# Reading the interface between a minibinder and a Nocardiopsis protein

The target is a single-strand binding family protein from Nocardiopsis, or possibly one domain of it: MSGADEGHGPTAVSVVPEVPDRDRGHRNEVVVVGRITAPPRVRTLPSGDRLVSWRIGVARPRDPSRPGATGRVDSLTLVSFEERIVDRVSGWRRGSVVRATGALRRRIWRGALGVRSVLEVEVASVSPIAEGER

The starting design is a minibinder of 64 residues: MNTYTIKADDYRAIFVLEDGKLRLAEAYGVKAFLKEQDDDWALVRVETEDGEIEFWMLDLRKPQ

Modelled complex:
């Protein structure tokens, strides 16, 4: 394990730790492709930051012995606080198919009816998918 | 006759497309709600007797 770790900007320090490896490896990576079922909506938070959220339906695998007009989907909420993603998704409409990458984020809070918990995908990248599989 | 069936081991719901709009015609073991409809697809939310929530997508181009 030597040699190839350098190359970070002007700083002289660029190191992958050699010792010990047993603590690395946490990952939180999601890739989904699905149809927009609720179009992007932008909200301005009290801080002045903008948040965009939308929903997609992602098809579950179908039983190939039952071709048909219906199938279960996962209805997923996608969010972003990044302005470039807010700008990119603005104007997208229901029915479009998109590919998104990001991380699962759990939000937990205490509401009037007890503890509430939801999972959302915080988007790192998103792009439309050319029509080809439907 | 444009009908669309949602069927699982323990429930079933049947929708009919009438004048361009989906209507729930039958439901067994589940409550079913049309959430979104577009020209060629629809999203349905179902609630099972145990209180579970599931989503289904109908392909309106492929009637039963």
């Amino acid at each position: 394990m030597s040699g190839a770790d350098e190359g970070h900007g002007p700083t002289a320090v660029s190191v992958v730790p050699e010792v010990p490896d047993r603590d690395r490896g946490h990952r939180n990576e999601v890739v989904v492709v699905g149809r927009i079922t609720a179009p992007p909506r932008v909200r301005t938070l009290p801080s002045g930051d903008r948040l965009v959220s939308w929903r997609i339906g992602v098809a579950r695998p179908r039983d190939p012995s039952r071709p048909g007009a219906t199938g279960r989907v996962d209805s997923l909420t996608l969010v972003s606080f990044e302005e470039r993603i807010v700008d990119r998704v603005s104007g997208w409409r229901r029915g479009s198919v998109v590919r998104a990458t990001g991380a699962l984020r759990r939000r937990i809070w205490r509401g009037a009816l007890g503890v509430r918990s939801v999972l959302e995908v915080e988007v790192a990248s998103v792009s439309p998918i050319a029509e080809g599989e439907r | 006759m444009n009908t669309y069936t949602i069927k699982a081991d323990d429930y079933r719901a049947i929708f009919v497309l009438e004048d361009g709009k989906l209507r729930l015609a039958e439901a067994y073991g589940v409550k079913a709600f049309l959430k979104e409809q577009d020209d060629d697809w629809a999203l349905v939310r179902v609630e099972t007797e145990d209180g579970e929530i599931e989503f289904w997508m109908l392909d309106l181009r492929k009637p039963q």

The site has two parts. Along the target's stretch from Gly68 to Ser75, the binder's sixth strand pairs up through backbone hydrogen bonds. Nearby, the target's Arg35, Thr37, Arg94 and Gly95 form a patch facing the binder's fourth and fifth strands.

All structures and binding changes here are computed predictions, not laboratory observations. Each round makes one or more replacements in the best binder so far, called the reference, and only an improvement is carried forward.

## The paired strand and its neighbors

Is a binder with Ala8Asp, Asp38Tyr and Phe55Lys likely to gain or lose affinity? Ala8 grazes the target's Arg72, and Asp38 its Arg94 and Gly95. Phe55, on strand 6, pairs its backbone with target Val73 and rests against Val73 and Ser75.

It is predicted to lose a great deal, and no reliable bound arrangement emerges. Losing the ring at 55 is a plausible cause, but the three replacements cannot be separated.

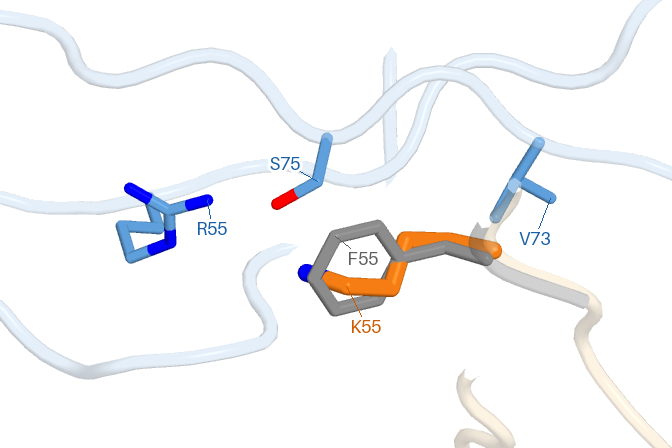
Phe55Lys is shown with the old side chain in gray, the new one in orange, and target Arg55, Val73 and Ser75 in blue. The close-ups each come from a single predicted structure, whose polar contacts are dashed; only those that persist from model to model count as bonds in the text.

Is it true that Phe55Glu alone, replacing that same ring over target Val73 and Ser75, strengthens binding?

No, predicted binding gets weaker, and again the binder cannot be placed with confidence. A charged carboxylate is probably a poor cover for the target's nonpolar valine.

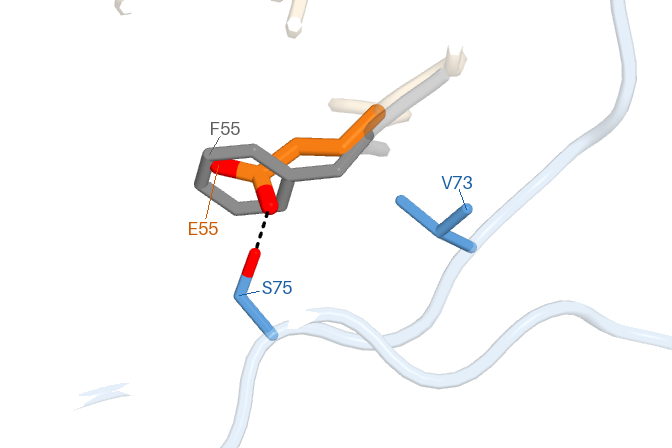
Phe55Glu is shown beside target Val73 and Ser75.

Does Glu36Thr gain or lose affinity? The binder's Glu36, on strand 4, forms a salt bridge with target Arg94.

It gains predicted affinity and becomes the reference. Thr36 lies against Arg94, and the binder's Arg61 picks up a salt bridge with target Glu131. Exposed salt bridges compete with water, so a compact packing contact may be worth more here, though the new charge pair could also contribute.

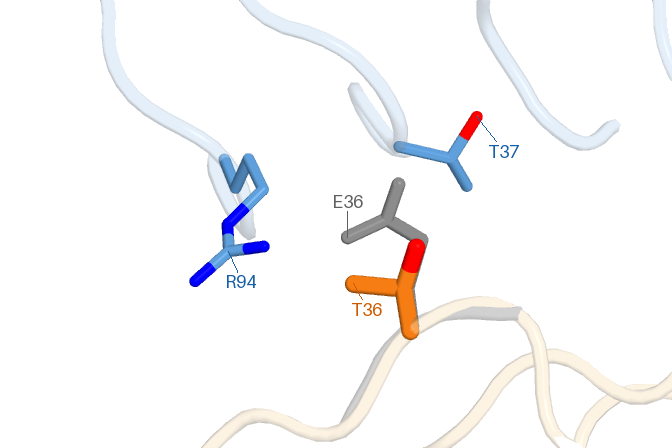
Glu36Thr is shown with target Thr37 and Arg94.

Is Leu58Ile worth making? Leu58 sits on the binder's sixth strand, against target Thr70.

Probably so: a gain in binding is predicted, and Ile58 joins Thr36 in the reference. It still touches Thr70, while the bridge from binder Arg61 to target Glu131 disappears, so the contacts do not explain the gain. One possibility is that isoleucine, which branches close to the backbone, favors the strand shape needed for pairing.

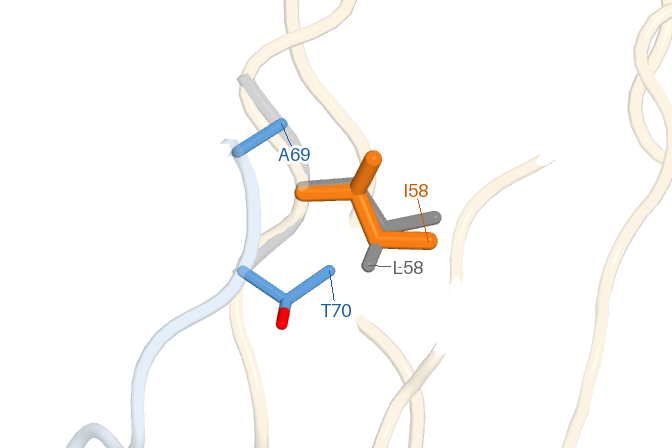
Leu58Ile is shown next to target Ala69 and Thr70.

## Around the target's arginines

Would Trp41Tyr cost the binder its grip? From strand 5, Trp41 spreads across target Arg35, Thr37, Arg94 and Gly95.

Yes, the modelled grip loosens. Tyr41 touches Arg35 and hydrogen-bonds to it, but loses the rest of the patch. The broad coverage of tryptophan's double ring appears to matter more than an added polar bond.

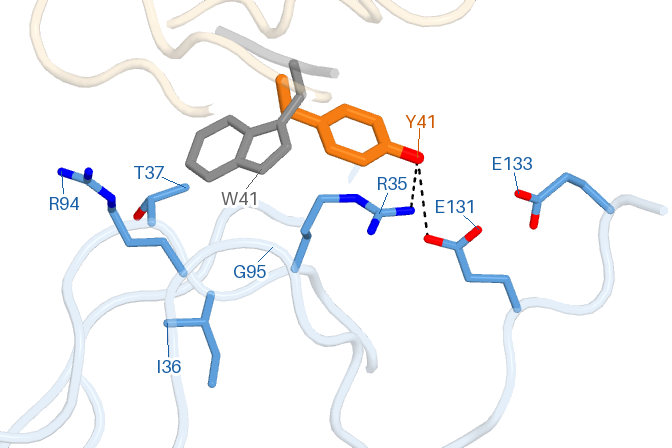
Trp41Tyr is shown among target residues including Arg35, Thr37, Arg94 and Gly95.

Is Glu54Asp likely to raise or lower affinity? Glu54, on the binder's sixth strand, makes a salt bridge with target Arg72.

Likely neither, as predicted affinity holds, and the reference keeps Glu54. The shorter aspartate still reaches Arg72, which suggests that this pairing tolerates either length of acid.

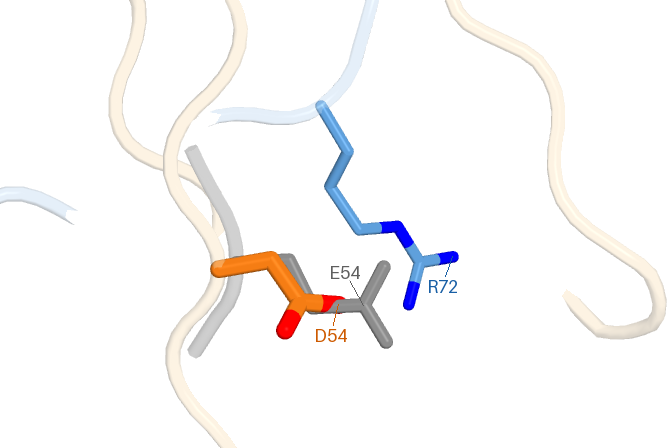
Glu54Asp is shown with target Arg72.

True or false: does Thr5Ile strengthen binding? Thr5, on the binder's first strand, hydrogen-bonds through its backbone to target Thr70.

False; computed binding is essentially unchanged, and Thr5 stays. Isoleucine makes the same bond, as one might expect when the side chain is not involved. A close approach between binder Arg61 and target Arg35, both positive, goes away without evident benefit.

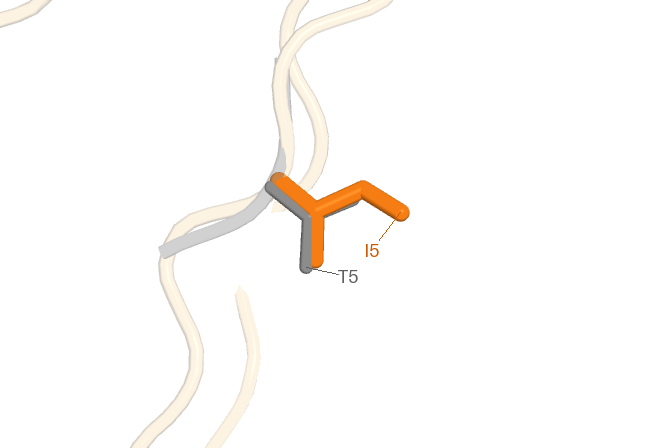
Thr5Ile is shown with no target residue near enough to draw.

Does Thr36Tyr add affinity or take it away? The binder's Thr36 currently leans on target Arg94.

Neither is predicted, so threonine remains. Tyr36 also lies against Arg94, and binder Met57 gains a contact with target Gly57. Two uncharged residues of very different size serve about equally at 36, suggesting that extra bulk adds little.

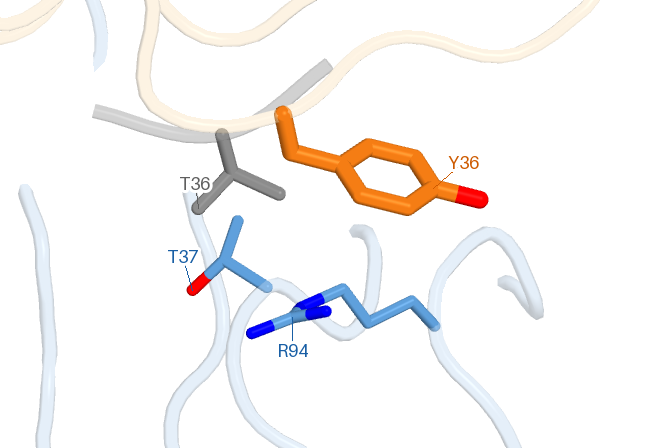
Thr36Tyr is shown near target Thr37 and Arg94.

What about Ala8Met: is it worthwhile? The small Ala8, on the binder's first strand, only brushes target Arg72.

Not for binding, where no change is expected, and it is set aside. Methionine does reach far enough to rest against Arg72, but the cost of holding a flexible side chain still may offset that contact.

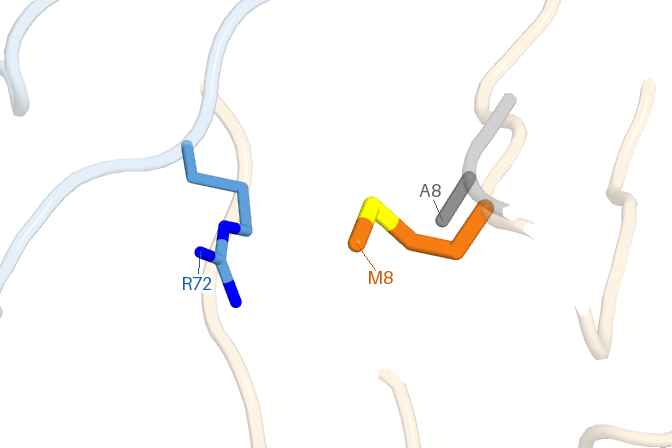
Ala8Met is shown alongside target Arg72.

## The surface facing target Ala69 to Ser75

Would the binder lose grip with Phe55Tyr? Phe55 covers target Val73 and Ser75 and shares a backbone hydrogen bond with Val73.

No, its predicted grip stays the same, and the reference is unchanged. Tyr55 preserves these contacts, while binder Arg61 no longer sits close to target Arg35. Set beside the glutamate result, this suggests that the position suits an aromatic ring, with or without a hydroxyl.

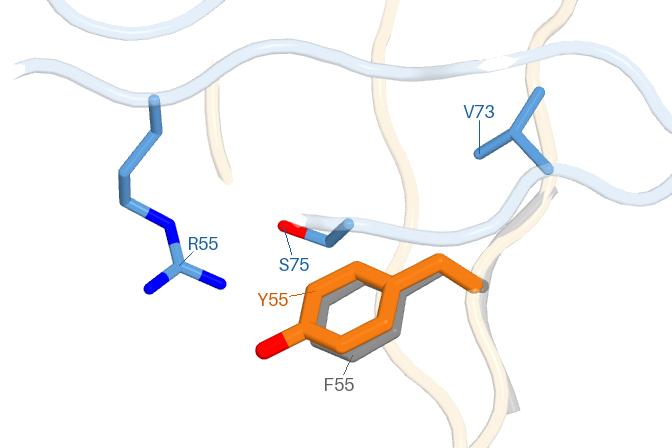
Phe55Tyr is shown with target Arg55, Val73 and Ser75.

Which way is affinity likely to move with Leu43Val? Leu43, on the binder's fifth strand, touches target Thr37.

It is predicted to fall. Val43 still touches Thr37, binder Thr36 trades its packing against target Arg94 for a hydrogen bond, and binder Arg61 again loses its close approach to target Arg35. The shorter valine may fill the space less snugly, although the contacts do not settle the cause.

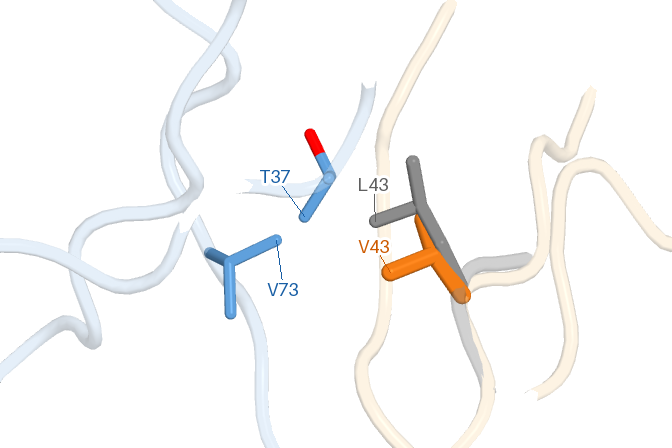
Leu43Val is shown beside target Thr37 and Val73.

Is it true that Trp56Gly improves binding? Trp56, in the binder's paired strand, lies across target Thr70, Gly71 and Arg72.

No, binding is predicted to be far weaker, with no dependable model of the complex. Glycine removes a broad packing surface and makes the backbone more flexible, and either effect could undermine strand pairing.

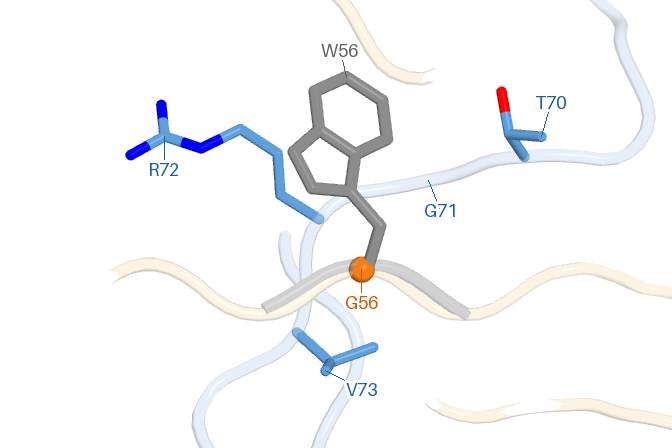
Trp56Gly is shown with target Thr70, Gly71, Arg72 and Val73.

Does combining Phe55Asn, Ile58Lys and Lys62Met gain or lose affinity? Phe55 pairs with target Val73 and covers it and Ser75, Ile58 meets target Thr70, and Lys62, in a binder loop, touches target Ala69.

Predicted affinity drops sharply, and the binder's placement becomes uncertain. Turning two nonpolar strand residues polar plausibly spoils the packing, but this round cannot assign the loss to any one replacement.

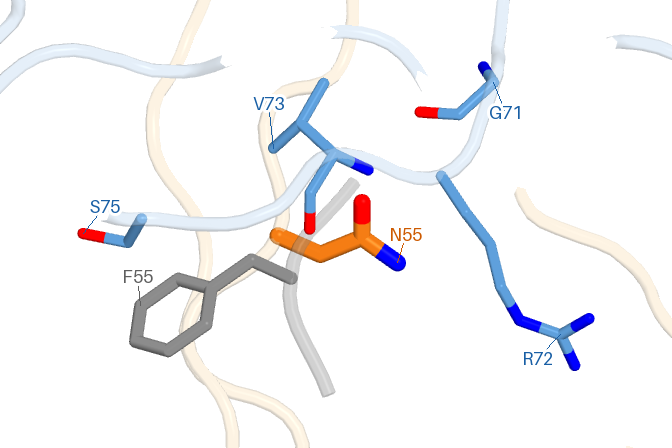
Phe55Asn is shown with the variant laid onto the earlier design's pose, near target Gly71, Arg72, Val73 and Ser75.

## The charged rim

Are Ala8Glu, Asp38Glu and Glu49Pro worth making together? Ala8 skims the target's Arg72, Asp38 hardly reaches its Arg94 and Gly95, and the binder's loop residue Glu49 has no lasting target contact.

Probably, yes. Binding is predicted to improve, and all three enter the reference. Glu38 rests against target Arg94 and forms a salt bridge with it, while binder Glu54 adds packing against target Arg72. Neither Glu8 nor Pro49 steadily touches the target. The longer reach at 38 is an appealing explanation, but it is not tested alone, and proline could help by stiffening the loop.

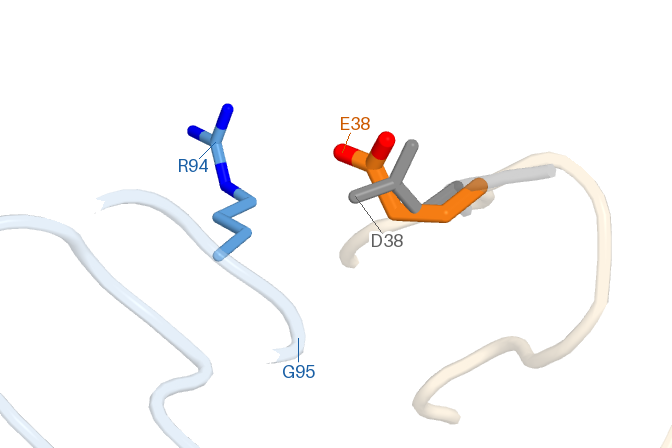
Asp38Glu is shown with target Arg94 and Gly95.

Would Lys62Glu loosen the binder's hold? Its Lys62 touches target Ala69, hydrogen-bonds to the backbone of target Gly68, and sits near the target's similarly charged Arg62.

No, the computed hold is about the same, so lysine stays. Glu62 retains only the Ala69 contact. Relief from charge repulsion may roughly cancel the lost hydrogen bond.

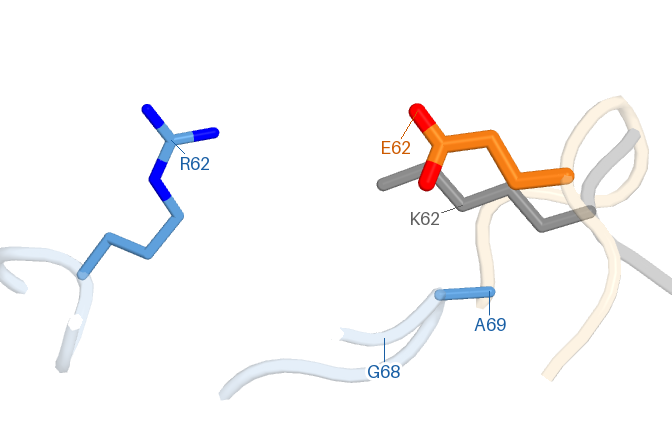
Lys62Glu is shown near target Arg62, Gly68 and Ala69.

## Opposite target Arg35, Thr70 and Arg72

Is affinity likely to rise or fall with Glu18Lys, Trp41Tyr and Glu54Arg? Glu18, on binder strand 2, makes no persistent target contact. Trp41 spans the target patch around Arg35, and Glu54 both packs against and forms a salt bridge with target Arg72.

A steep fall is predicted, with no convincing bound structure. Trp41Tyr is already unfavorable alone in an earlier round, and arginine at 54 would face a like charge. Both may contribute, though their shares, and that of Lys18, are unknown.

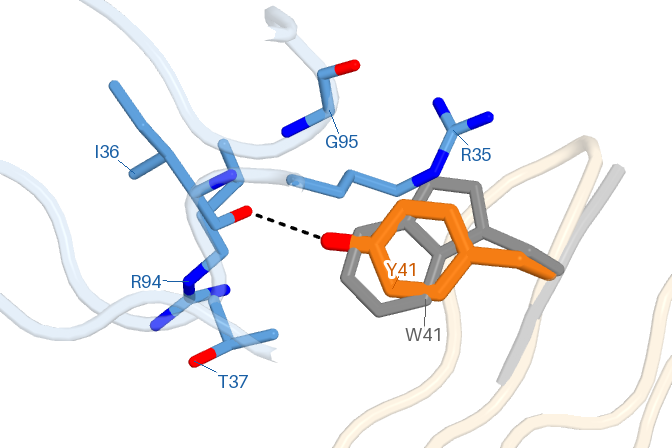
Trp41Tyr is shown with target Arg35, Ile36, Thr37, Arg94 and Gly95.

True or false: does Ile6Ser tighten binding? In the current reference, Ile6 reaches from strand 1 to rest against target Thr70.

False; modelled binding becomes much weaker. Ser6 has no stable contact with the target. A small polar side chain probably leaves a gap beside Thr70, and it might also support the binder's own fold less well.

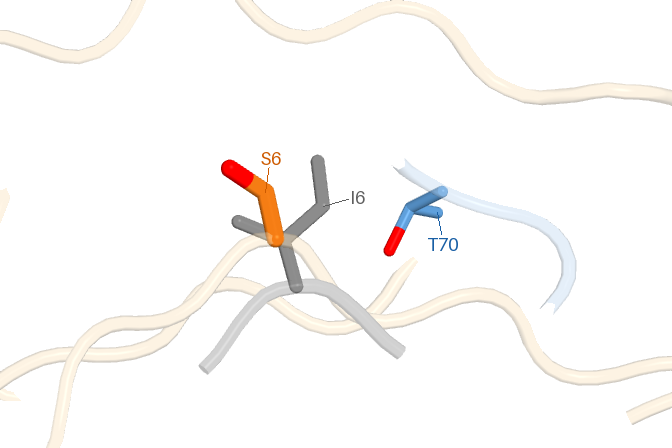
Ile6Ser is shown next to target Thr70.

Does Trp41Glu gain or lose affinity? The binder's Trp41 still covers target Arg35, Thr37, Arg94 and Gly95.

It suffers a large predicted loss. Glu41 touches Arg35 and forms a salt bridge with it, but gives up the rest of the patch. Binder Asp40 also bridges to Arg35, and binder Glu38 and Leu43 gain contacts with target Gly95 and Val73, respectively. Meanwhile, binder Thr36 and Met57 lose their packing against target Arg94 and Arg35. As with tyrosine, new polar bonds seem unable to replace the wide ring.

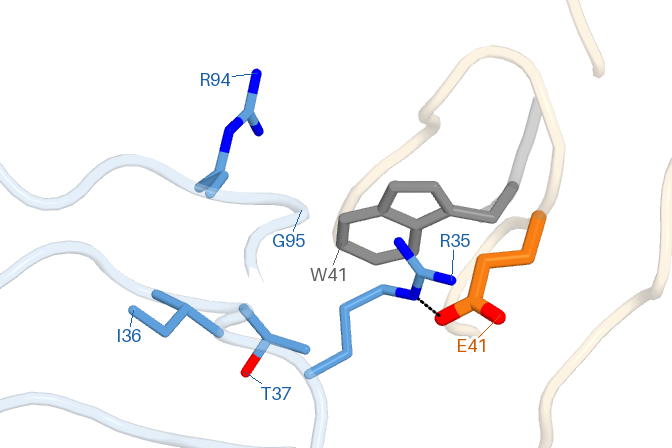
Trp41Glu is shown with target Arg35, Ile36, Thr37, Arg94 and Gly95.

## The whole interface

The best design carries Ala8Glu, Glu36Thr, Asp38Glu, Glu49Pro and Leu58Ile. It is predicted to bind far better than the starting design, and its interface is modelled with confidence.

Its sequence is: MNTYTIKEDDYRAIFVLEDGKLRLAEAYGVKAFLKTQEDDWALVRVETPDGEIEFWMIDLRKPQ

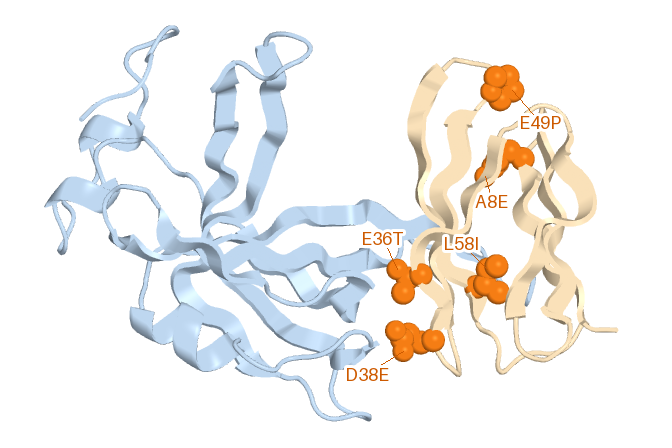
The final complex is shown with the target in pale blue, the binder in pale orange, and side chains that differ from the start as orange spheres.

The predictions favor a binder whose sixth strand pairs with the backbone of target Ala69, Gly71 and Val73, supported by substantial side chains. That means phenylalanine or tyrosine at binder position 55, tryptophan at 56, and isoleucines at 6 and 58 against target Thr70. Over the neighboring patch, they favor tryptophan at binder position 41 and leucine over valine at 43.

Around this packing, the favored designs meet the target's arginines with either acid at 54 for Arg72 and an uncharged threonine or tyrosine at 36 for Arg94. Glutamate at 38 also pairs with Arg94, though its benefit is seen only in combination. Binder positions 5, 8 and 62 allow some variety.

The changes to avoid are shrinking the binder's Ile6 or Trp56, putting a charge at 55, and probably placing a positive residue opposite target Arg72. Across from target Arg35, the predictions favor keeping the broad ring of Trp41, even when a replacement offers a new hydrogen bond or salt bridge.